# Side-chain swaps in a minibinder against a PadR family regulator

The target is a PadR family transcriptional regulator from Chishuiella sp., or possibly one domain of it.

Target sequence: MIDSQLYKGSLQPILLKLLQDNGKMYGYEMTQKIKLISNNQLEIKEGALYPALHKLEAQGIIEVEAEKIDGRIRKYYKLTEFGEKESVNRLQSIVNTLEQLQQLLQPQNI

The site spans helices bearing Tyr28, Glu46, Tyr50 and His54, an adjoining loop with Glu43 and Lys45, and strands bearing Arg72, Arg74, Lys75 and Tyr77. The binder is a helical protein of 77 residues.

Starting sequence: MSAETRQRLIEIAYDAVEEFLDTRNAEGVIRRVVDALDSEELRDLIEVAEGLVPNMVLPESKQFLRDLAREARRALQ

Here is the predicted structure of the unmutated complex.
Amino acid sequence: MIDSQLYKGSLQPILLKLLQDNGKMYGYEMTQKIKLISNNQLEIKEGALYPALHKLEAQGIIEVEAEKIDGRIRKYYKLTEFGEKESVNRLQSIVNTLEQLQQLLQPQNI
Amino acid sequence: MSAETRQRLIEIAYDAVEEFLDTRNAEGVIRRVVDALDSEELRDLIEVAEGLVPNMVLPESKQFLRDLAREARRALQ
């Protein structure tokens, strides 16, 4: 079982990793990829996904490209040049935090 | 319906939810989607949209999908 509070706090790093590994993606595609790589343990909902994307866009970390698909407009999200660099920093920060938390929570170290 | 058609309609409905959340113009988004589909696609869209409601968490996203299904039904009459 995945801790929901830890997952919610990790959503932005997860989205950045996804875009780093896959290039541009649209919203539904992100939800399905995360579900796949998590062995169906994580399903991002629209209420969490789109606010997180909007915050990253406001920070200049991602940008939107619109594309016509079947006569409709689809929004693709991609890392900016700044976002590529910032993603490395943010992903390293979360990894370091998780390592420290793991050490803190082990019974033989407390 | 075929797996490809279901996937396409799921993506149409999801894109529509995103546009609704961005613009808050439910009527305009729904009209564009409904007007772009033929009768067979509208029947399939109703099933897809209703099936997606449990996947949403925002009340307005759920209501948008219900309204999409309702307007697709009206277009079939």
């Amino acid at each position: 079982m995945i801790d929901s509070q830890l997952y919610k706090g990790s959503l932005q790093p997860i989205l950045l990793k996804l875009l780093q590994d896959n290039g541009k993606m649209y919203g539904y595609e992100m939800t399905q990829k995360i579900k796949l790589i998590s062995n169906n343990q994580l399903e991002i909902k629209e209420g969490a996904l789109y606010p997180a994307l909007h915050k990253l866009e406001a920070q200049g970390i991602i940008e939107v490209e619109a594309e016509k698909i079947d006569g409709r407009i689809r929004k693709y999200y991609k890392l900016t040049e700044f976002g590529e660099k910032e993603s490395v920093n943010r992903l390293q920060s979360i990894v370091n935090t998780l390592e420290q938390l793991q050490q803190l929570l082990q019974p033989q170290n407390i | 319906m075929s797996a490809e058609t279901r996937q396409r309609l799921i993506e149409i409905a999801y894109d529509a939810v995103e546009e609704f959340l961005d613009t808050r113009n439910a009527e305009g988004v729904i009209r564009r989607v409904v007007d772009a589909l033929d009768s067979e696609e509208l029947r399939d869209l109703i099933e897809v949209a209703e099936g997606l409601v449990p996947n949403m968490v925002l009340p307005e996203s759920k209501q948008f999908l219900r309204d999409l299904a309702r307007e697709a039904r009206r277009a079939l009459q």

The binder's first helix lies against the target's tyrosines and positively charged strands, while its residues 55 to 61 meet target Lys45, Glu46 and Gly47. All structures and outcomes here are computed, and no affinity has been measured. Each candidate carries one or two swaps in the binder and is compared with the baseline, the best design up to that point.

1. Swapping Tyr14 to Ala and Glu18 to Lys is strongly disfavored by the calculation, which finds no reliable pose. Tyr14 normally rests against target Tyr28 and Tyr50, while Glu18 lies against target Tyr50 and Lys75 and hydrogen-bonds to Tyr77. Removing the ring or placing a positive charge beside that lysine could each be responsible.

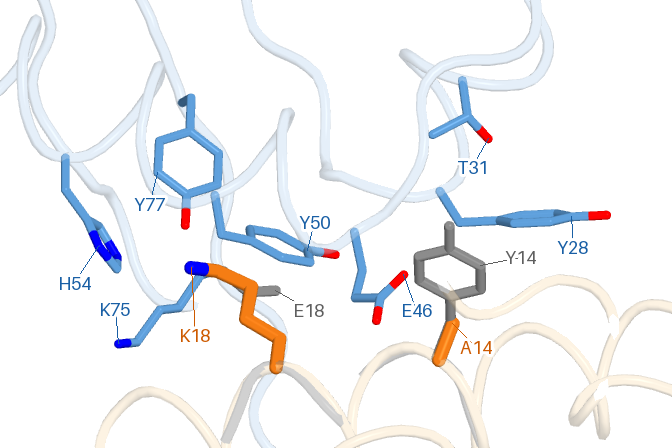
Tyr14 to Ala and Glu18 to Lys are laid onto the baseline pose near target Tyr28, Tyr50, Lys75 and Tyr77, with old side chains gray, new ones orange and target residues blue. The close-ups each come from a single predicted structure, whose polar contacts are dashed; some don't hold up in repeat predictions, and the text doesn't count them.

2. With Arg32 to Glu, the binder is predicted to bind more tightly. The arginine only grazes target Arg72, and the glutamate has no lasting partner. The gain may come from replacing a repulsive charge near the target's positive strands. This candidate becomes the baseline.

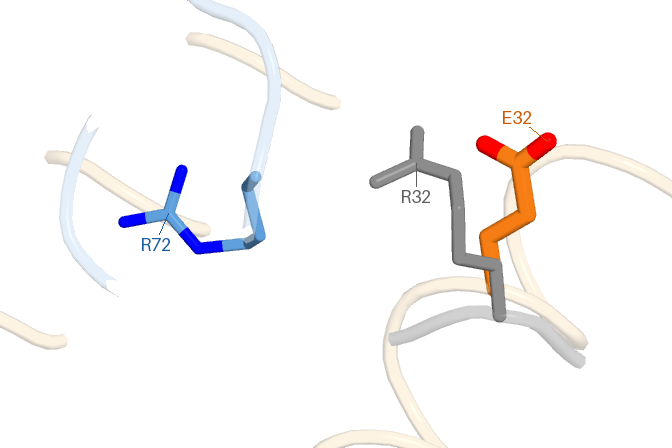
Arg32 to Glu is shown with target Arg72.

3. Asn55 to His leaves the prediction essentially unchanged. Histidine keeps the backbone hydrogen bond to target Lys45 and adds a hydrogen bond to target Glu43, while binder Glu19 gains a salt bridge with target Lys75. Extra contacts do not guarantee an improvement, and Asn55 stays in the baseline.

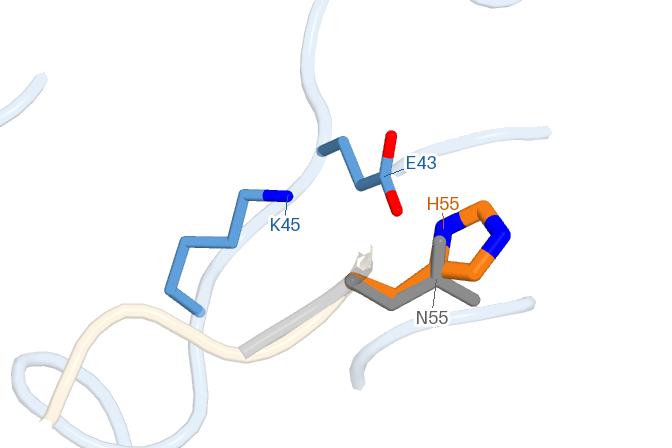
Asn55 to His is shown with target Glu43 and Lys45.

4. Gln7 to Met with Tyr14 to Lys falls far behind in the prediction, with no dependable pose. Gln7 only brushes target Tyr28, whereas Tyr14 packs against both that ring and target Tyr50. Trading its flat ring for a flexible, charged chain is the likelier cause, though the swaps are not separated.

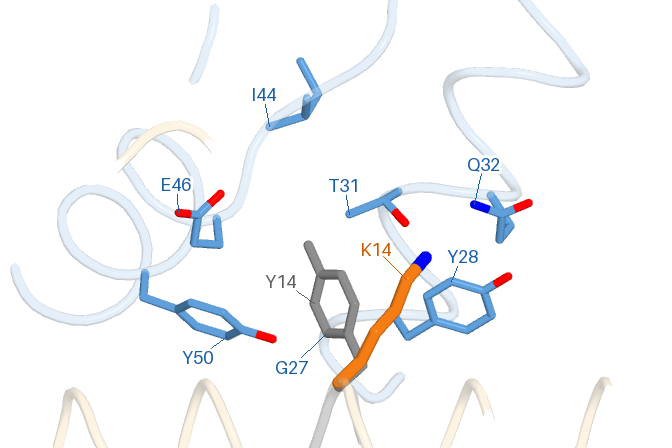
Tyr14 to Lys is laid onto the baseline pose near target Tyr28 and Tyr50.

5. For Leu58 to Asp, the predicted effect is strongly negative. Leucine packs against target Glu46 and Gly47 and makes a backbone hydrogen bond to Glu46, which aspartate hardly reaches. Binder Tyr14 also loses target Tyr50, and binder Asn55 loses its bond to target Lys45. A carboxylate probably suits this spot poorly, offering little nonpolar surface and repelling the glutamate.

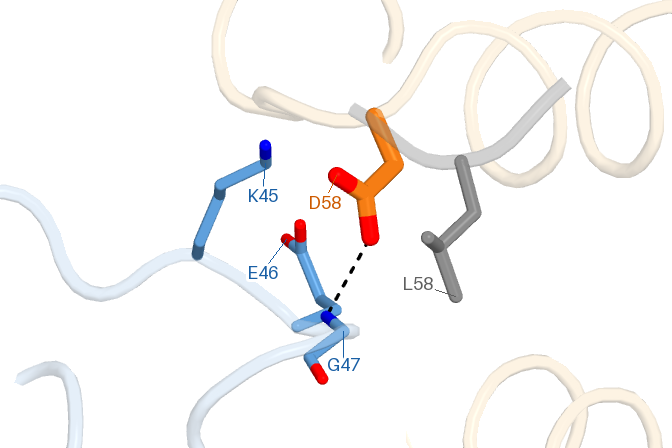
Leu58 to Asp is shown with target Lys45, Glu46 and Gly47.

6. The candidate with Asp15 to Tyr is predicted to bind much more weakly and has no trustworthy pose. Aspartate forms salt bridges with target Arg72 and Arg74. A neutral tyrosine cannot replace that charge pairing, and its bulk may also be hard to accommodate.

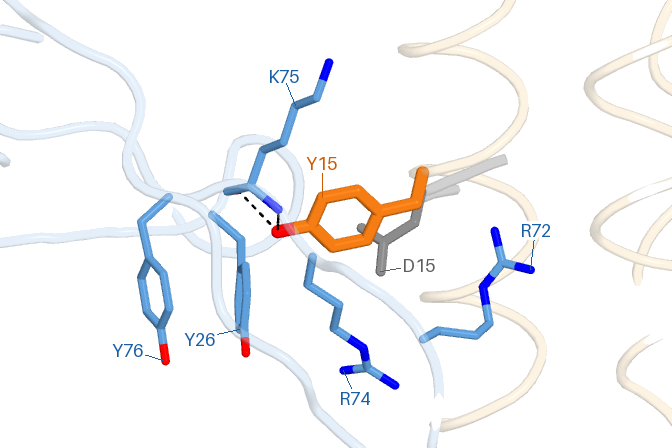
Asp15 to Tyr is shown with target Arg72 and Arg74.

7. Glu18 to Arg is heavily disfavored by the calculation, and its placement on the target is uncertain. Glutamate accepts a hydrogen bond from target Tyr77 and lies against target Tyr50 and Lys75. Arginine is longer, donates hydrogen bonds and shares the lysine's charge, all plausible reasons for a mismatch.

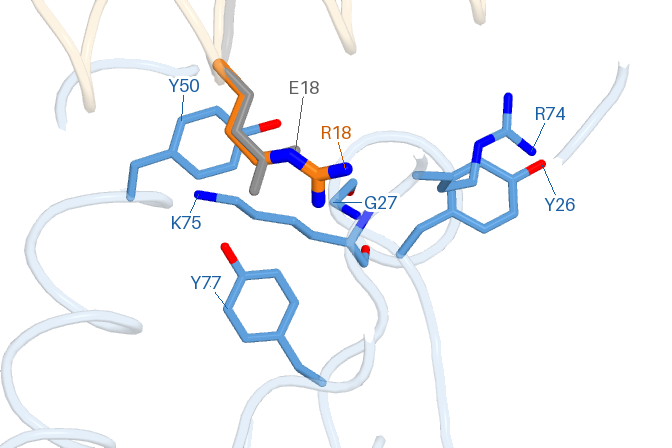
Glu18 to Arg is laid onto the baseline pose near target Tyr50, Lys75 and Tyr77.

8. Combining Glu11 to Pro with Glu18 to Pro has a large negative predicted effect and yields no convincing pose. In the baseline, Glu11 packs against target Tyr26 and Tyr28, hydrogen-bonds to Tyr26 and pairs with target Arg74. Both glutamates' polar bonds are forfeited, and proline can disrupt a helix. This pair alone cannot show which swap matters.

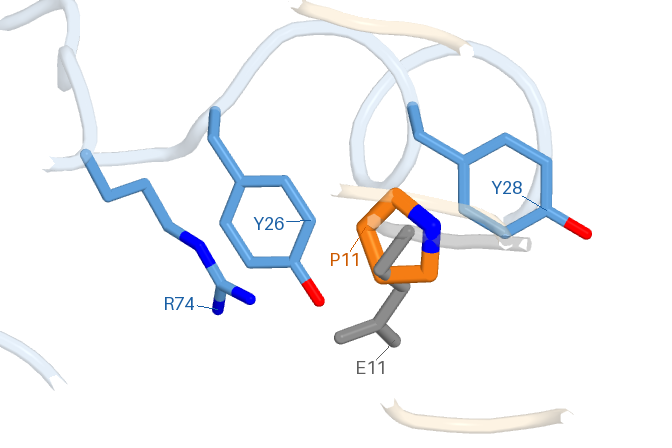
Glu11 to Pro is shown with target Tyr26, Tyr28 and Arg74.

9. Glu11 to Pro on its own comes out ahead in the prediction. Proline sits against target Tyr28, giving up the bonds to target Tyr26 and Arg74. Binder Tyr14 also loses target Tyr50, and binder Asp15 loses its bridge to target Arg72. These losses do not explain the gain, though a proline ring can pack well on an aromatic face. The swap joins the baseline, and it points to Pro18 as the likely problem in the previous candidate.

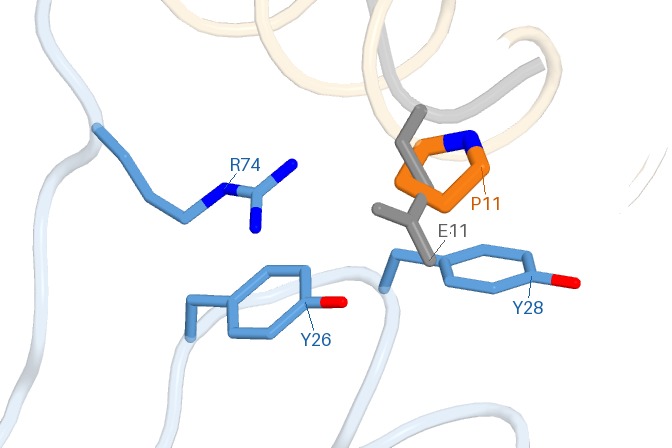
Glu11 to Pro is shown with target Tyr26, Tyr28 and Arg74.

10. Together, Asn55 to His and Val57 to Asp are favored by the calculation. His55 hydrogen-bonds to target Glu43 in place of the backbone bond to target Lys45. Asp57 retains valine's packing on Lys45 and backbone bond to target Glu46, and also touches target Gly47. Binder Tyr14 regains target Tyr50, while binder Leu58 stops packing on Glu46. A negative charge near Lys45 may help, but Asp57 is never tested alone. Both swaps are carried forward.

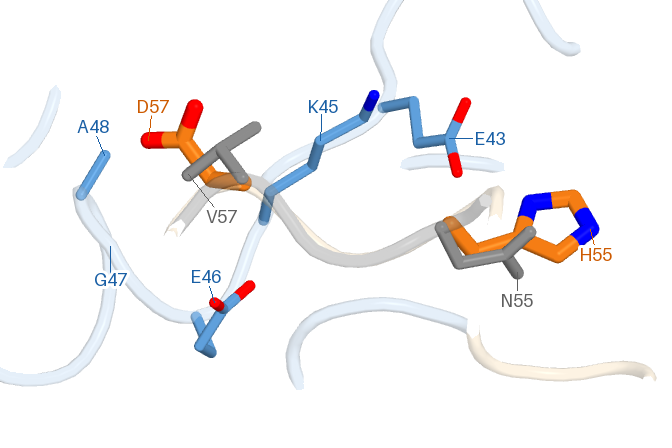
Asn55 to His and Val57 to Asp are shown with target Glu43, Lys45, Glu46 and Gly47.

11. With Asp15 to Ser, the binder is predicted to bind more weakly. Serine only skims target Ile73 and Arg74, losing the salt bridge to Arg74, and a new backbone hydrogen bond from binder Ala36 to target Arg72 does not compensate. Since both a small and a large neutral residue fall behind here, the negative charge probably matters.

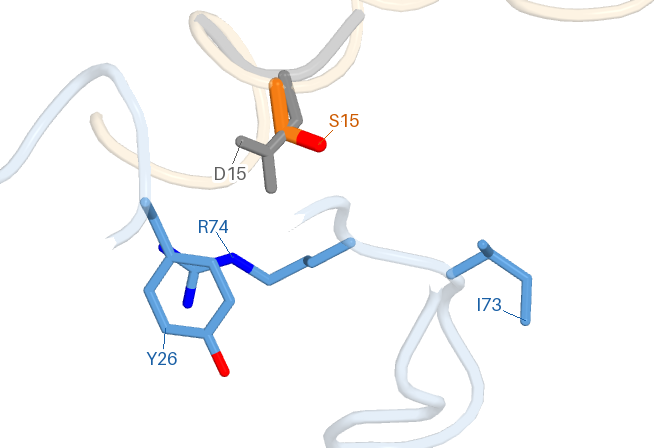
Asp15 to Ser is shown with target Ile73 and Arg74.

12. The predicted effect of Met56 to Leu is neutral. Both nonpolar side chains rest against target Glu46 and seem able to do the same job, although binder Asp57 loses touch with target Gly47. The baseline keeps methionine.

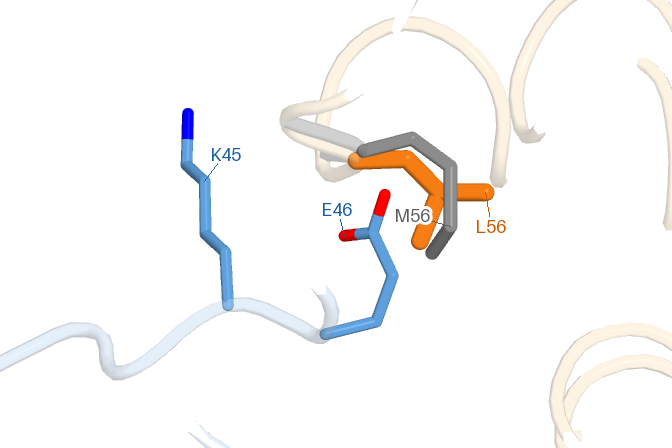
Met56 to Leu is shown with target Lys45 and Glu46.

13. Glu19 to Asn comes out about level in the prediction. Glutamate has no consistent partner in this baseline, while asparagine hydrogen-bonds to the backbone of target Ile73. Meanwhile, binder Leu21 loses its packing on target Glu46, and binder Asp22 its hydrogen bond to target His54. These changes may cancel or simply matter little, and the swap is not kept.

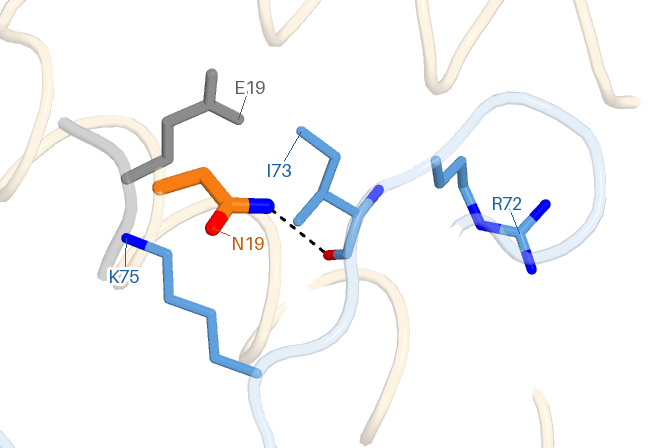
Asn is shown replacing Glu19 near target Arg72, Ile73 and Lys75.

14. Tyr14 to Asp is predicted to bind far more weakly. Aspartate still touches target Tyr28 but not Tyr50, and binder His55 loses its bond to target Glu43. This single swap supports what the paired swaps to Ala and Lys suggest: the position probably needs a broad ring to fill the space by the target's tyrosines.

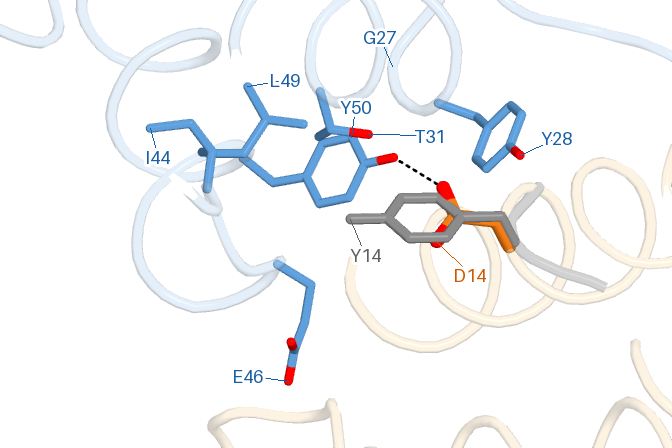
Tyr14 to Asp is shown with target Tyr28, Glu46 and Tyr50.

15. Glu18 to Asp lands far behind in the prediction. Aspartate keeps the contacts with target Tyr50 and Tyr77 and even forms a salt bridge with target Lys75. Binder Leu21 and Asp22 lose target Glu46 and His54, respectively, but the same losses are harmless with Asn19, so the contacts do not explain the drop. Glutamate's extra carbon may let the helix sit at a better distance.

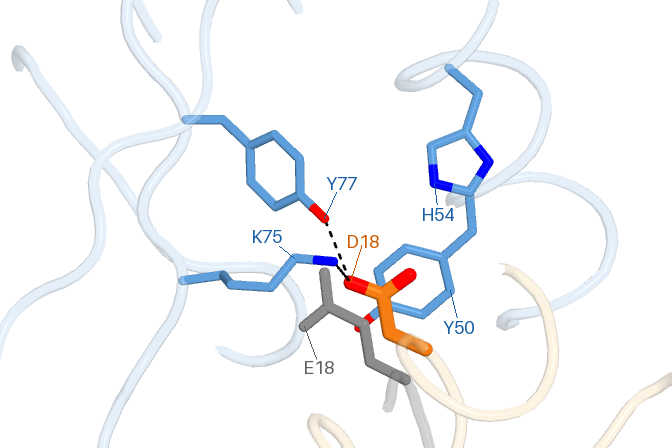
Glu18 to Asp is shown with target Tyr50, His54, Lys75 and Tyr77.

16. The calculation strongly disfavors Arg8 to Tyr with Asp22 to His, and settles on no clear pose. Arg8 is only in marginal contact with target Asp70, while Asp22 hydrogen-bonds to target His54 and forms a salt bridge with target Lys75. Either new ring might fit badly, and the two effects cannot be separated.

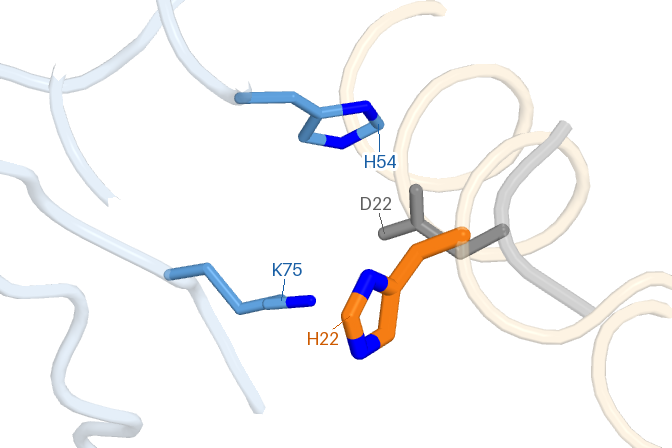
Asp22 to His is shown with target His54 and Lys75.

17. For Arg8 to Glu with Leu21 to Pro, the predicted effect is sharply negative, again without a reliable pose. Glu8 could repel target Asp70, which the arginine just reaches. Pro21 replaces a leucine lying against target Glu46 and could distort the first helix. Neither can be blamed alone.

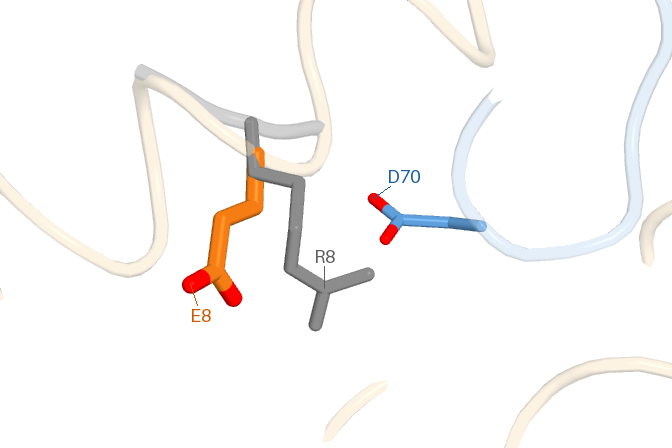
Arg8 to Glu is laid onto the baseline pose near target Asp70.

18. Asp22 to Ser makes little difference to the prediction. Serine gives up the bonds to target His54 and Lys75 and only brushes the lysine. Those bonds therefore look dispensable, and their loss alone is unlikely to explain the result with Tyr8 and His22. The baseline keeps aspartate.

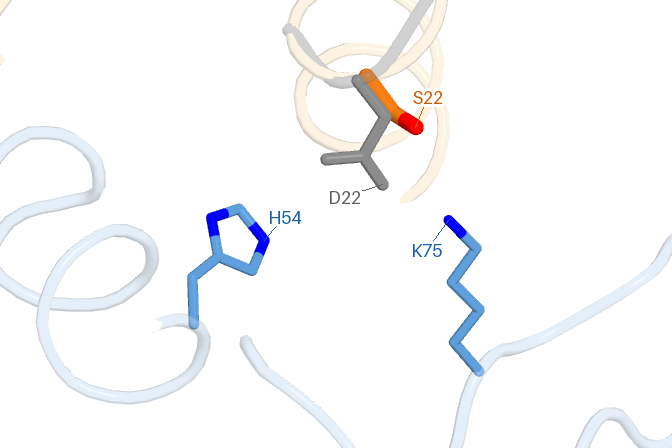
Asp22 to Ser is shown with target His54 and Lys75.

The best design overall is candidate 10, which carries Glu11 to Pro, Arg32 to Glu, Asn55 to His and Val57 to Asp. It is predicted to bind much more tightly than the starting design, with a confidently modelled interface.

Final sequence: MSAETRQRLIPIAYDAVEEFLDTRNAEGVIREVVDALDSEELRDLIEVAEGLVPHMDLPESKQFLRDLAREARRALQ

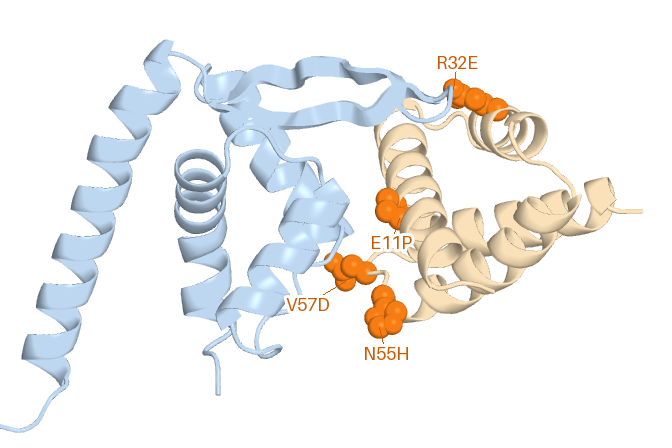
The final complex shows the target in pale blue, the binder in pale orange and the side chains that differ from the start as orange spheres.

Against this target, the predictions favor a binder helix with an aromatic residue at 14 against target Tyr28 and Tyr50, a negative charge at 15 facing target Arg74, and a glutamate at 18 reaching target Tyr50, Lys75 and Tyr77. They also favor a nonpolar residue at binder position 58, in the loop whose backbone hydrogen-bonds to target Glu46. Proline at 11, glutamate at 32 and the pairing of His55 with Asp57 add predicted gains, while binder positions 19, 22 and 56 tolerate Asn, Ser and Leu, respectively. The predictions argue against aspartate at 14 or 58, a neutral residue at 15, and a shorter or positively charged side chain at 18. Proline at 18 or 21 is also suspect, though each appears only alongside another swap.